The site to be bound on this AlpA family phage regulatory protein, from Xanthomonadaceae, is rich in lysine and arginine. A binder must accommodate those long, positive side chains and replace the hydrogen bonds they give up on leaving water.

Target sequence: MSSIPANNWALHSYPTDGSRTYPPDTMLRLNQVCEITGKKKSSLYKAIADGEFPEPKKIGKRAVAWSANVVFQWVAERPSAR

Starting antibody Fv: VH: QVQLQESGAEVMKPGASVKISCKATGYTFTKYDMEWMKQRPGGGLEYIGEIIPSSGKTYYNEKFKGKATFTADTSSNTAYMQLSSLTSEDSAVYYCARDKDKLLYWGQGTTLTVSS VL: DIELTQSPATLSVTPGDSVSLSCRASQSGSSFVHWYQQKSHEPPRLLIKYESQLQSGIPSRFSGSGSGTDFTLSINSVETEDFGMYFCGQSSDNSITFGGGTKLEIK

Nothing here is measured at the bench; all structures and effects on binding are computed. Binder residues carry HC (heavy chain) or LC (light chain), and unprefixed residues belong to the target. Numbering is sequential along each chain. Each mutant is built on the template, the best design so far.

## Mutant 1

HC I52V + LC D93Y changes a CDR-H2 residue grazing K58 and a CDR-L3 aspartate that forms a salt bridge with R29 and rests against A63. The mutant is predicted to bind more weakly than the template. No reliable pose emerges. Tyrosine cannot supply the lost charge, a plausible cause.

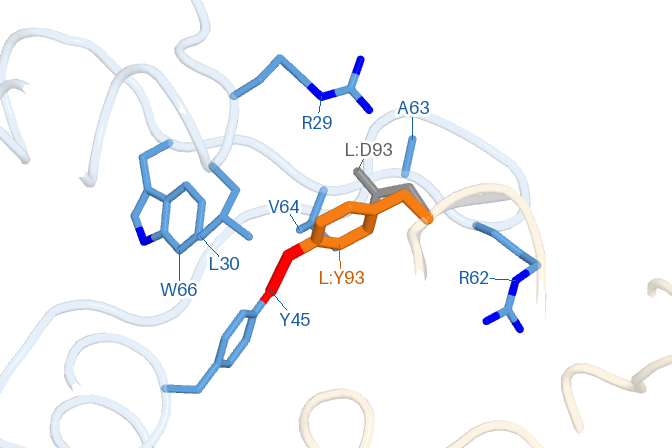
LC D93Y near R29 and A63, with the old side chain gray, the new one orange and target residues blue. These views use one predicted model apiece and draw its polar contacts as dashes; the text goes by what most predictions agree on, which may be fewer bonds.

## Mutant 2

In LC F32V + Q53N, the CDR-L1 phenylalanine lies against L30, K41 and Y45, and the CDR-L2 glutamine against K46. Predicted affinity exceeds the template's, so both changes are kept. LC V32 only brushes its neighbours, but LC N53 hydrogen-bonds to the S42 backbone, LC S52 to S42, and LC S30 to the N31 backbone. Smaller side chains may let these loops settle closer.

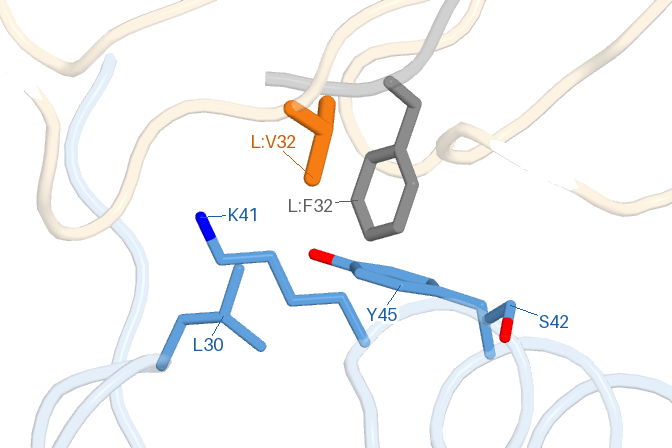
LC F32V beside L30, K41 and Y45.

## Mutant 3

LC V32M + S92Y replaces that valine and a CDR-L3 serine whose backbone bonds to R62. The pair is expected to weaken binding greatly. The complex cannot be placed with confidence; tyrosine may crowd the loop around R62.

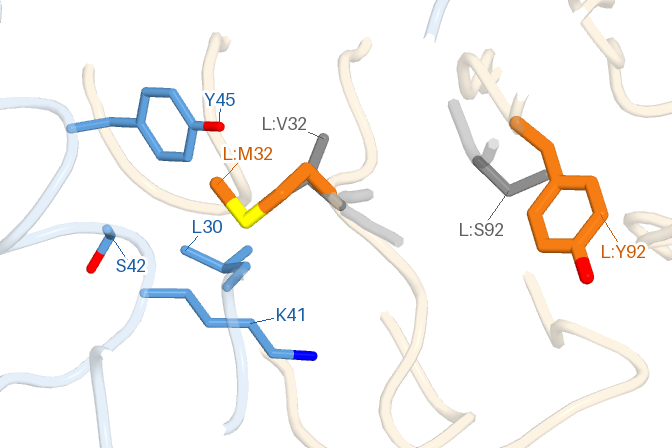
LC V32M + S92Y, with L30, K41, S42 and Y45 drawn.

## Mutant 4

LC G29R + S31T + Y50W + S91N alters two backbone partners of K41, a ring against Y45 and a hydrogen-bond partner of R62. The model says the interface weakens. LC T31 and LC N91 keep their bonds, and LC W50 spreads over S42, Y45, K46 and A49. However, LC R29 finds no stable partner and LC S30 releases N31, losses that may outweigh the extra packing.

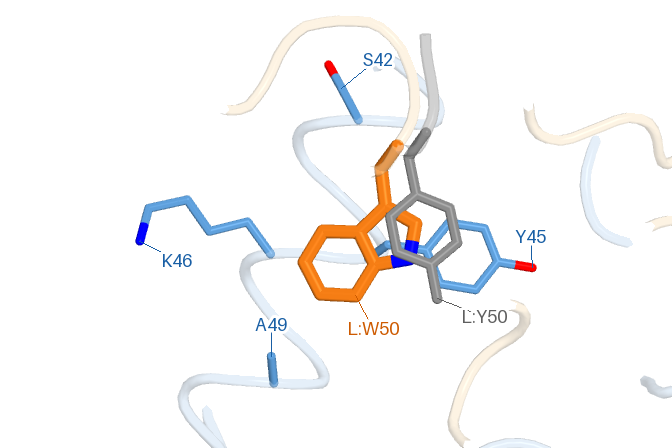
LC Y50W beside S42, Y45, K46 and A49.

## Mutant 5

HC S54D + LC S30Y + LC D93R + LC I96F changes, respectively, a residue without lasting contact and the partners of N31, R29 and R62. The set likely disfavors complex formation strongly. There is no dependable pose, perhaps because an arginine now faces R29 where an acid did.

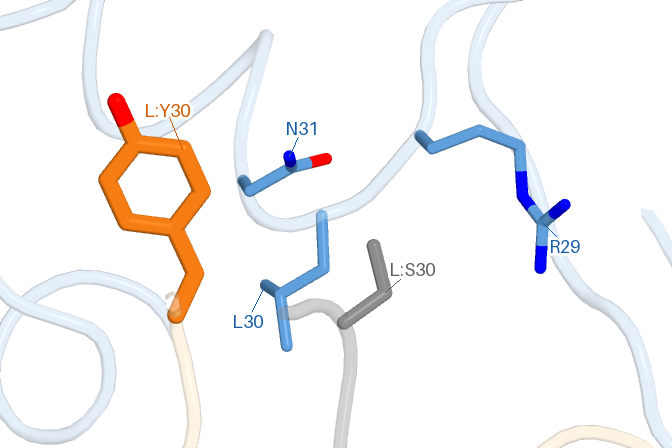
LC S30Y near R29, L30 and N31, with the mutant overlaid on the template's pose.

## Mutant 6

HC E35W + HC Y59N + LC S30N + LC S31W replaces residues that, in order, salt-bridge R62, lean on K61, hydrogen-bond N31 and bind K41 through the backbone. Once these are introduced, the predicted interaction strengthens, and this becomes the template.

HC W35 lies against R62, while the K61 and K41 contacts persist. LC N30 bonds to the N31 backbone and nestles against R29, L30 and N31, and LC G29 gains a backbone bond to N31. A snugger CDR-L1 may repay the loss of salt bridges to R62 and, from HC D33, to K58.

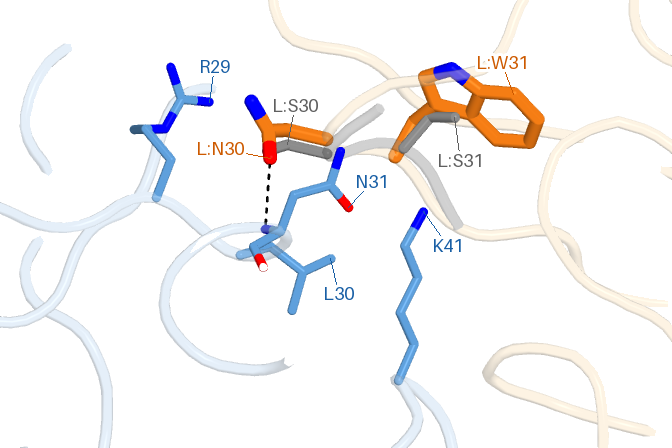
LC S30N + S31W beside R29, L30, N31 and K41.

## Mutant 7

LC G29T + D93K changes the glycine whose backbone binds N31 and K41, and the acid paired with R29. So, against the template, the mutant is predicted to bind far more weakly. Its pose is unresolved. Lysine could repel R29, and threonine could restrict a backbone that needs glycine's freedom.

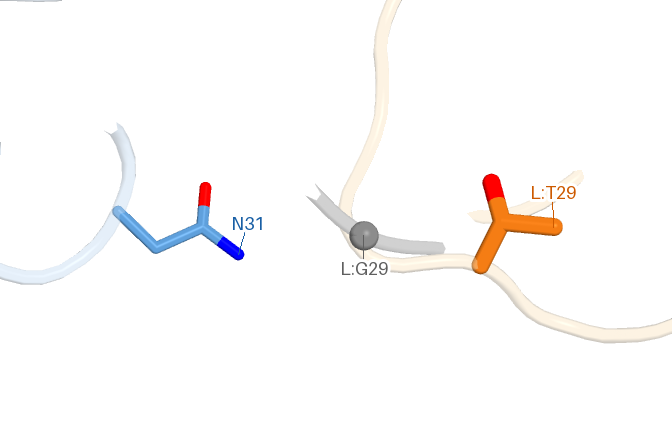
LC G29T near N31, with the mutant overlaid on the template's pose.

## Mutant 8

LC G29D + N30D + S52A + S92V alters both CDR-L1 partners of N31, the serine bonded to S42 and a backbone partner of R62. Computed affinity trails the template's. The binder shifts, forming salt bridges from LC D29 to R62 and LC D30 to R29, while HC W35 leaves R62 and HC N59 leaves K61. LC A52 has no hydroxyl for S42. The new ion pairs apparently fail to repay the disrupted fit.

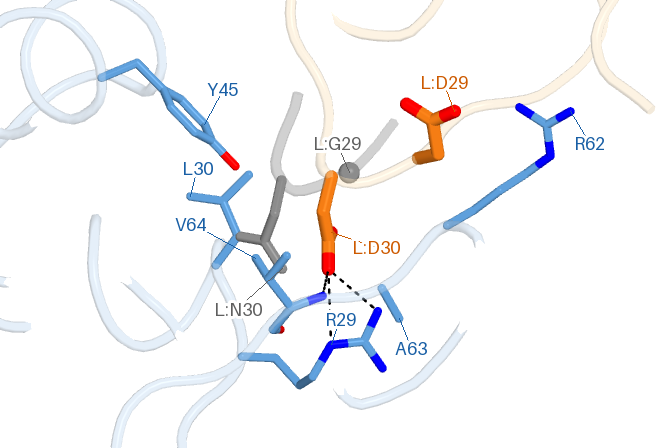
LC N30D + G29D near R29, Y45 and R62, with the template overlaid on the new pose.

## Mutant 9

HC N59Y + LC S91Q changes the residue against K61 and a serine hydrogen-bonded to R62. This is expected to weaken binding sharply. No trustworthy pose results. Earlier templates accommodate HC Y59, so suspicion falls on the longer glutamine beside R62.

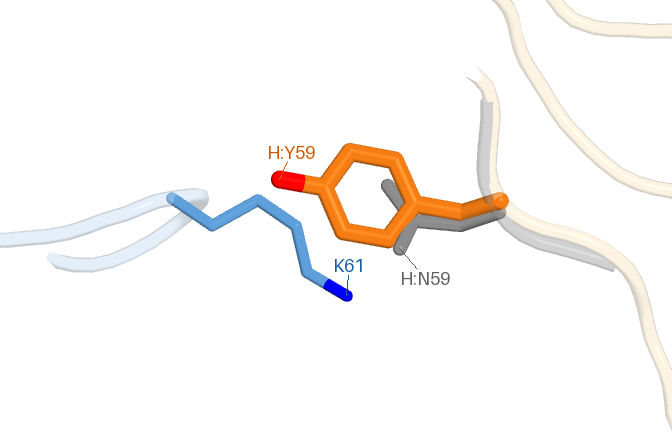
HC N59Y near K61, with the mutant overlaid on the template's pose.

## Mutant 10

LC N30V + Y50L + S92T + D93E replaces partners of N31, Y45, R62 and R29, respectively. The model says the interface becomes much weaker. It settles on no clear pose. The acid's charge survives, but its reach changes, and an amide and an aromatic ring disappear; any of these could matter.

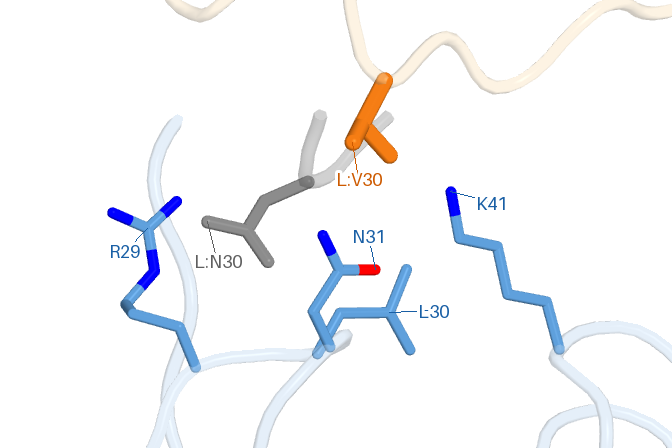
LC N30V near R29, L30, N31 and K41, with the mutant overlaid on the template's pose.

## Mutant 11

LC N53M + S92E changes the asparagine bonded to the S42 backbone and the serine whose backbone binds R62. The pair likely disfavors complex formation. LC M53 touches K46 instead, and LC E92 keeps the backbone bond without adding a salt bridge. Losing the S42 bond, along with the bridge from LC D93 to R29, probably explains the decline.

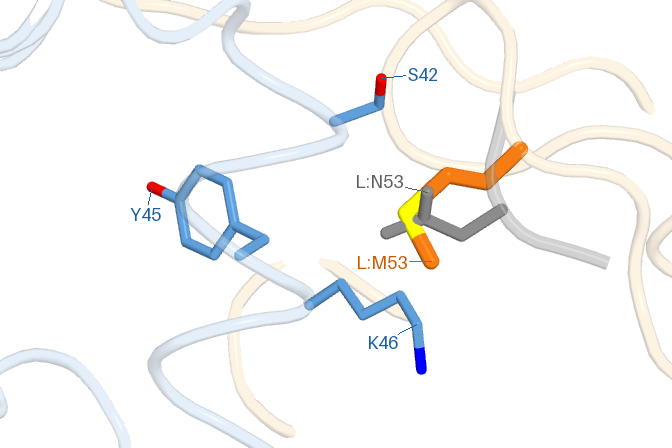
LC N53M beside S42, Y45 and K46.

## Mutant 12

HC D99E + LC E51D lengthens a CDR-H3 acid that grazes R62 and shortens a CDR-L2 acid salt-bridged to K41. With both introduced, the modelled interaction strengthens, giving a new template. HC E99 makes no lasting contact and LC D51 only skims K41, so neither explains the gain directly. New hydrogen bonds from framework HC Y47 to R62 and LC N30 to N31 may contribute.

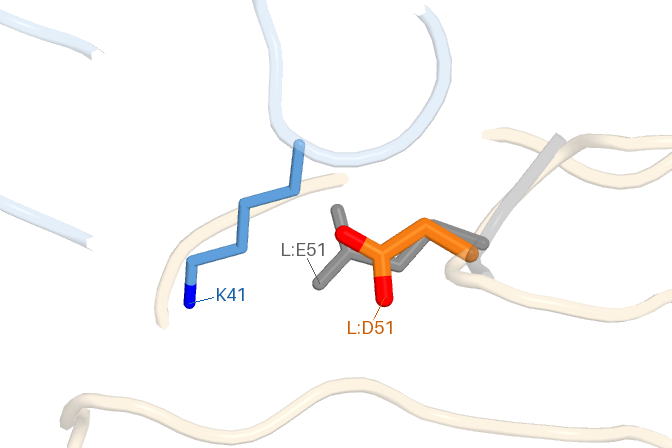
LC E51D beside K41.

## Mutant 13

HC W35R + K102R changes CDR-H1 and CDR-H3 residues that now only brush R62. The mutant is predicted to bind more tightly than the template and replaces it. Both arginines put positive charge near R62, and HC R102 also approaches R29. Yet HC R102 bonds to the R62 backbone, HC E99 gains a salt bridge to R62, and HC D101 meets Y45. These gains may outweigh the repulsion.

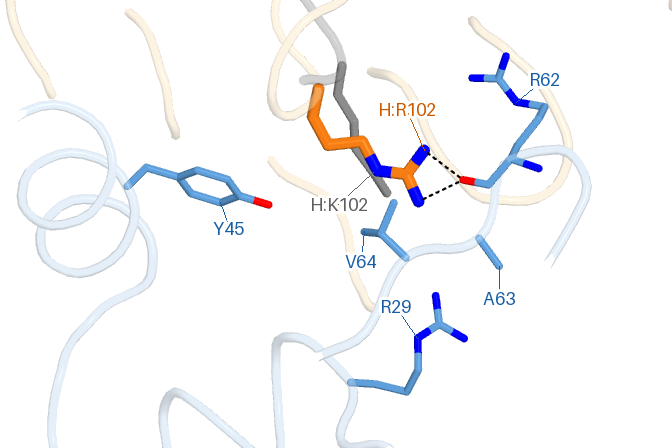
HC K102R near R29, Y45 and R62.

## Mutant 14

LC S52F + S92Y puts rings in place of serines that bond to S42 and, through the backbone, R62. Expected affinity falls far below the template's. No convincing pose remains. This echoes the earlier tyrosine at LC 92, though phenylalanine also removes the hydroxyl available to S42.

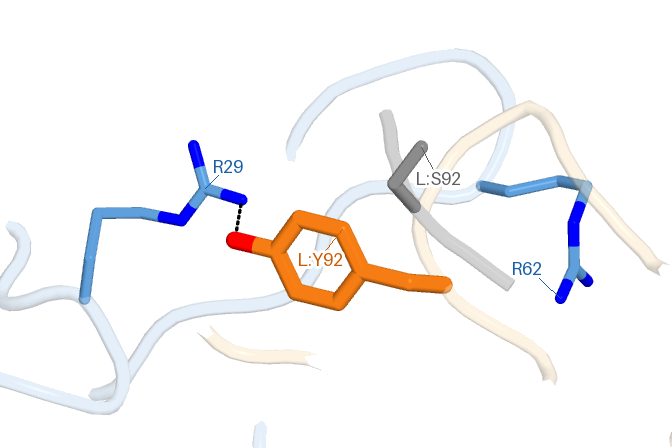
LC S92Y near R29 and R62.

## Mutant 15

LC D93N + S95T changes the salt-bridge partner of R29 and a serine at the fringe of R62. The pair is expected to weaken binding severely. The model cannot position the binder reliably. Asparagine preserves aspartate's shape but not its charge, which implicates the salt bridge without clearing the threonine.

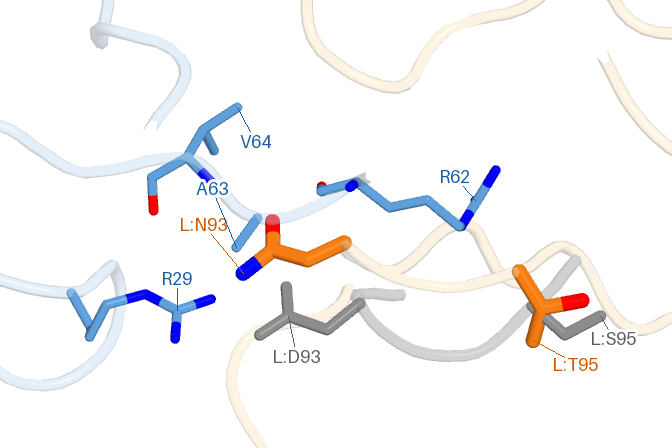
LC D93N + S95T near R29, R62 and A63, with the mutant overlaid on the template's pose.

## Mutant 16

HC R35E + LC S92N replaces an arginine close to R62 and the serine whose backbone binds that same residue. The model says the interface strengthens, and both changes stay. The restored HC E35 forms a salt bridge with R62, LC N92 keeps the backbone bond, and HC E50 lies against R62 as LC I96 withdraws. Turning repulsion into attraction is the likeliest benefit.

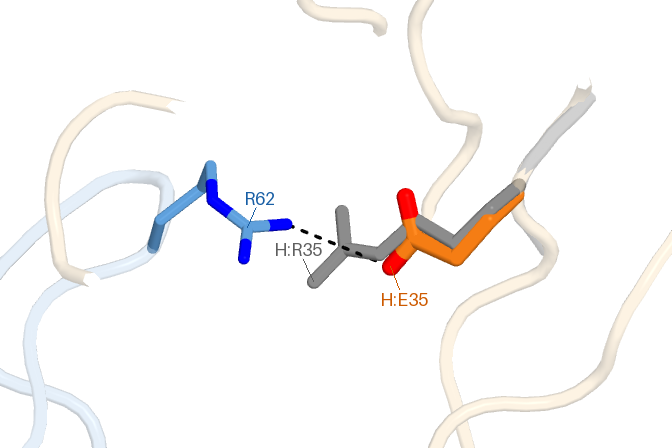
HC R35E beside R62.

## What the target asks for

Mutant 16 is the best design overall, with a confidently modelled interface and far better predicted binding than the start. It carries HC Y59N + D99E + K102R and LC S30N + S31W + F32V + E51D + Q53N + S92N.

Final sequence: VH: QVQLQESGAEVMKPGASVKISCKATGYTFTKYDMEWMKQRPGGGLEYIGEIIPSSGKTNYNEKFKGKATFTADTSSNTAYMQLSSLTSEDSAVYYCAREKDRLLYWGQGTTLTVSS VL: DIELTQSPATLSVTPGDSVSLSCRASQSGNWVVHWYQQKSHEPPRLLIKYDSNLQSGIPSRFSGSGSGTDFTLSINSVETEDFGMYFCGQSNDNSITFGGGTKLEIK

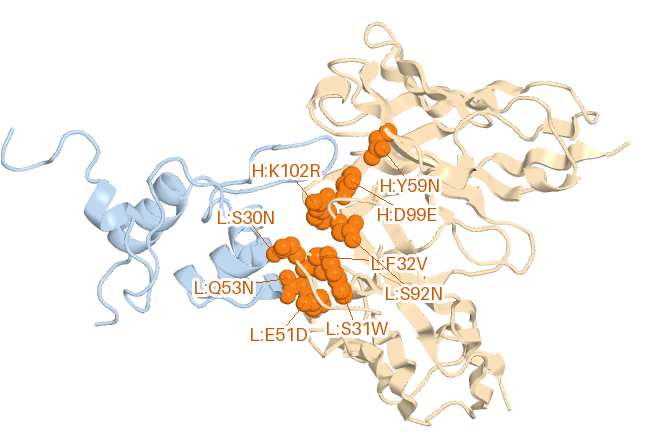
The final complex, with the target pale blue, the binder pale orange and side chains that differ from the start as orange spheres.

Because changes always come in groups, single-position lessons are inferences. The predictions favor surrounding R62 with acids at HC 35, 50 and 99, though HC 35 tolerates other chemistry, and with hydrogen bonds from HC Y47, HC R102, LC S91 and the LC 92 backbone. They favor aspartate at LC 93 for R29: every mutant replacing it, even with glutamate or asparagine, loses a reliable pose.

Along the target's helices, the preferred fit uses glycine at LC 29 and asparagine at LC 30 for N31, CDR-L1 backbone bonds for K41, and small polar side chains at LC 52 and 53 for S42. LC V32 and LC Y50 cover Y45, while HC D33 and HC N59 meet K58 and K61.

The predictions argue against tyrosine at LC 92, glutamine at LC 91, and trading the hydrogen bonds to N31 and S42 for nonpolar contact. Even on this basic surface, added acids seem to help only where they fit the existing pose.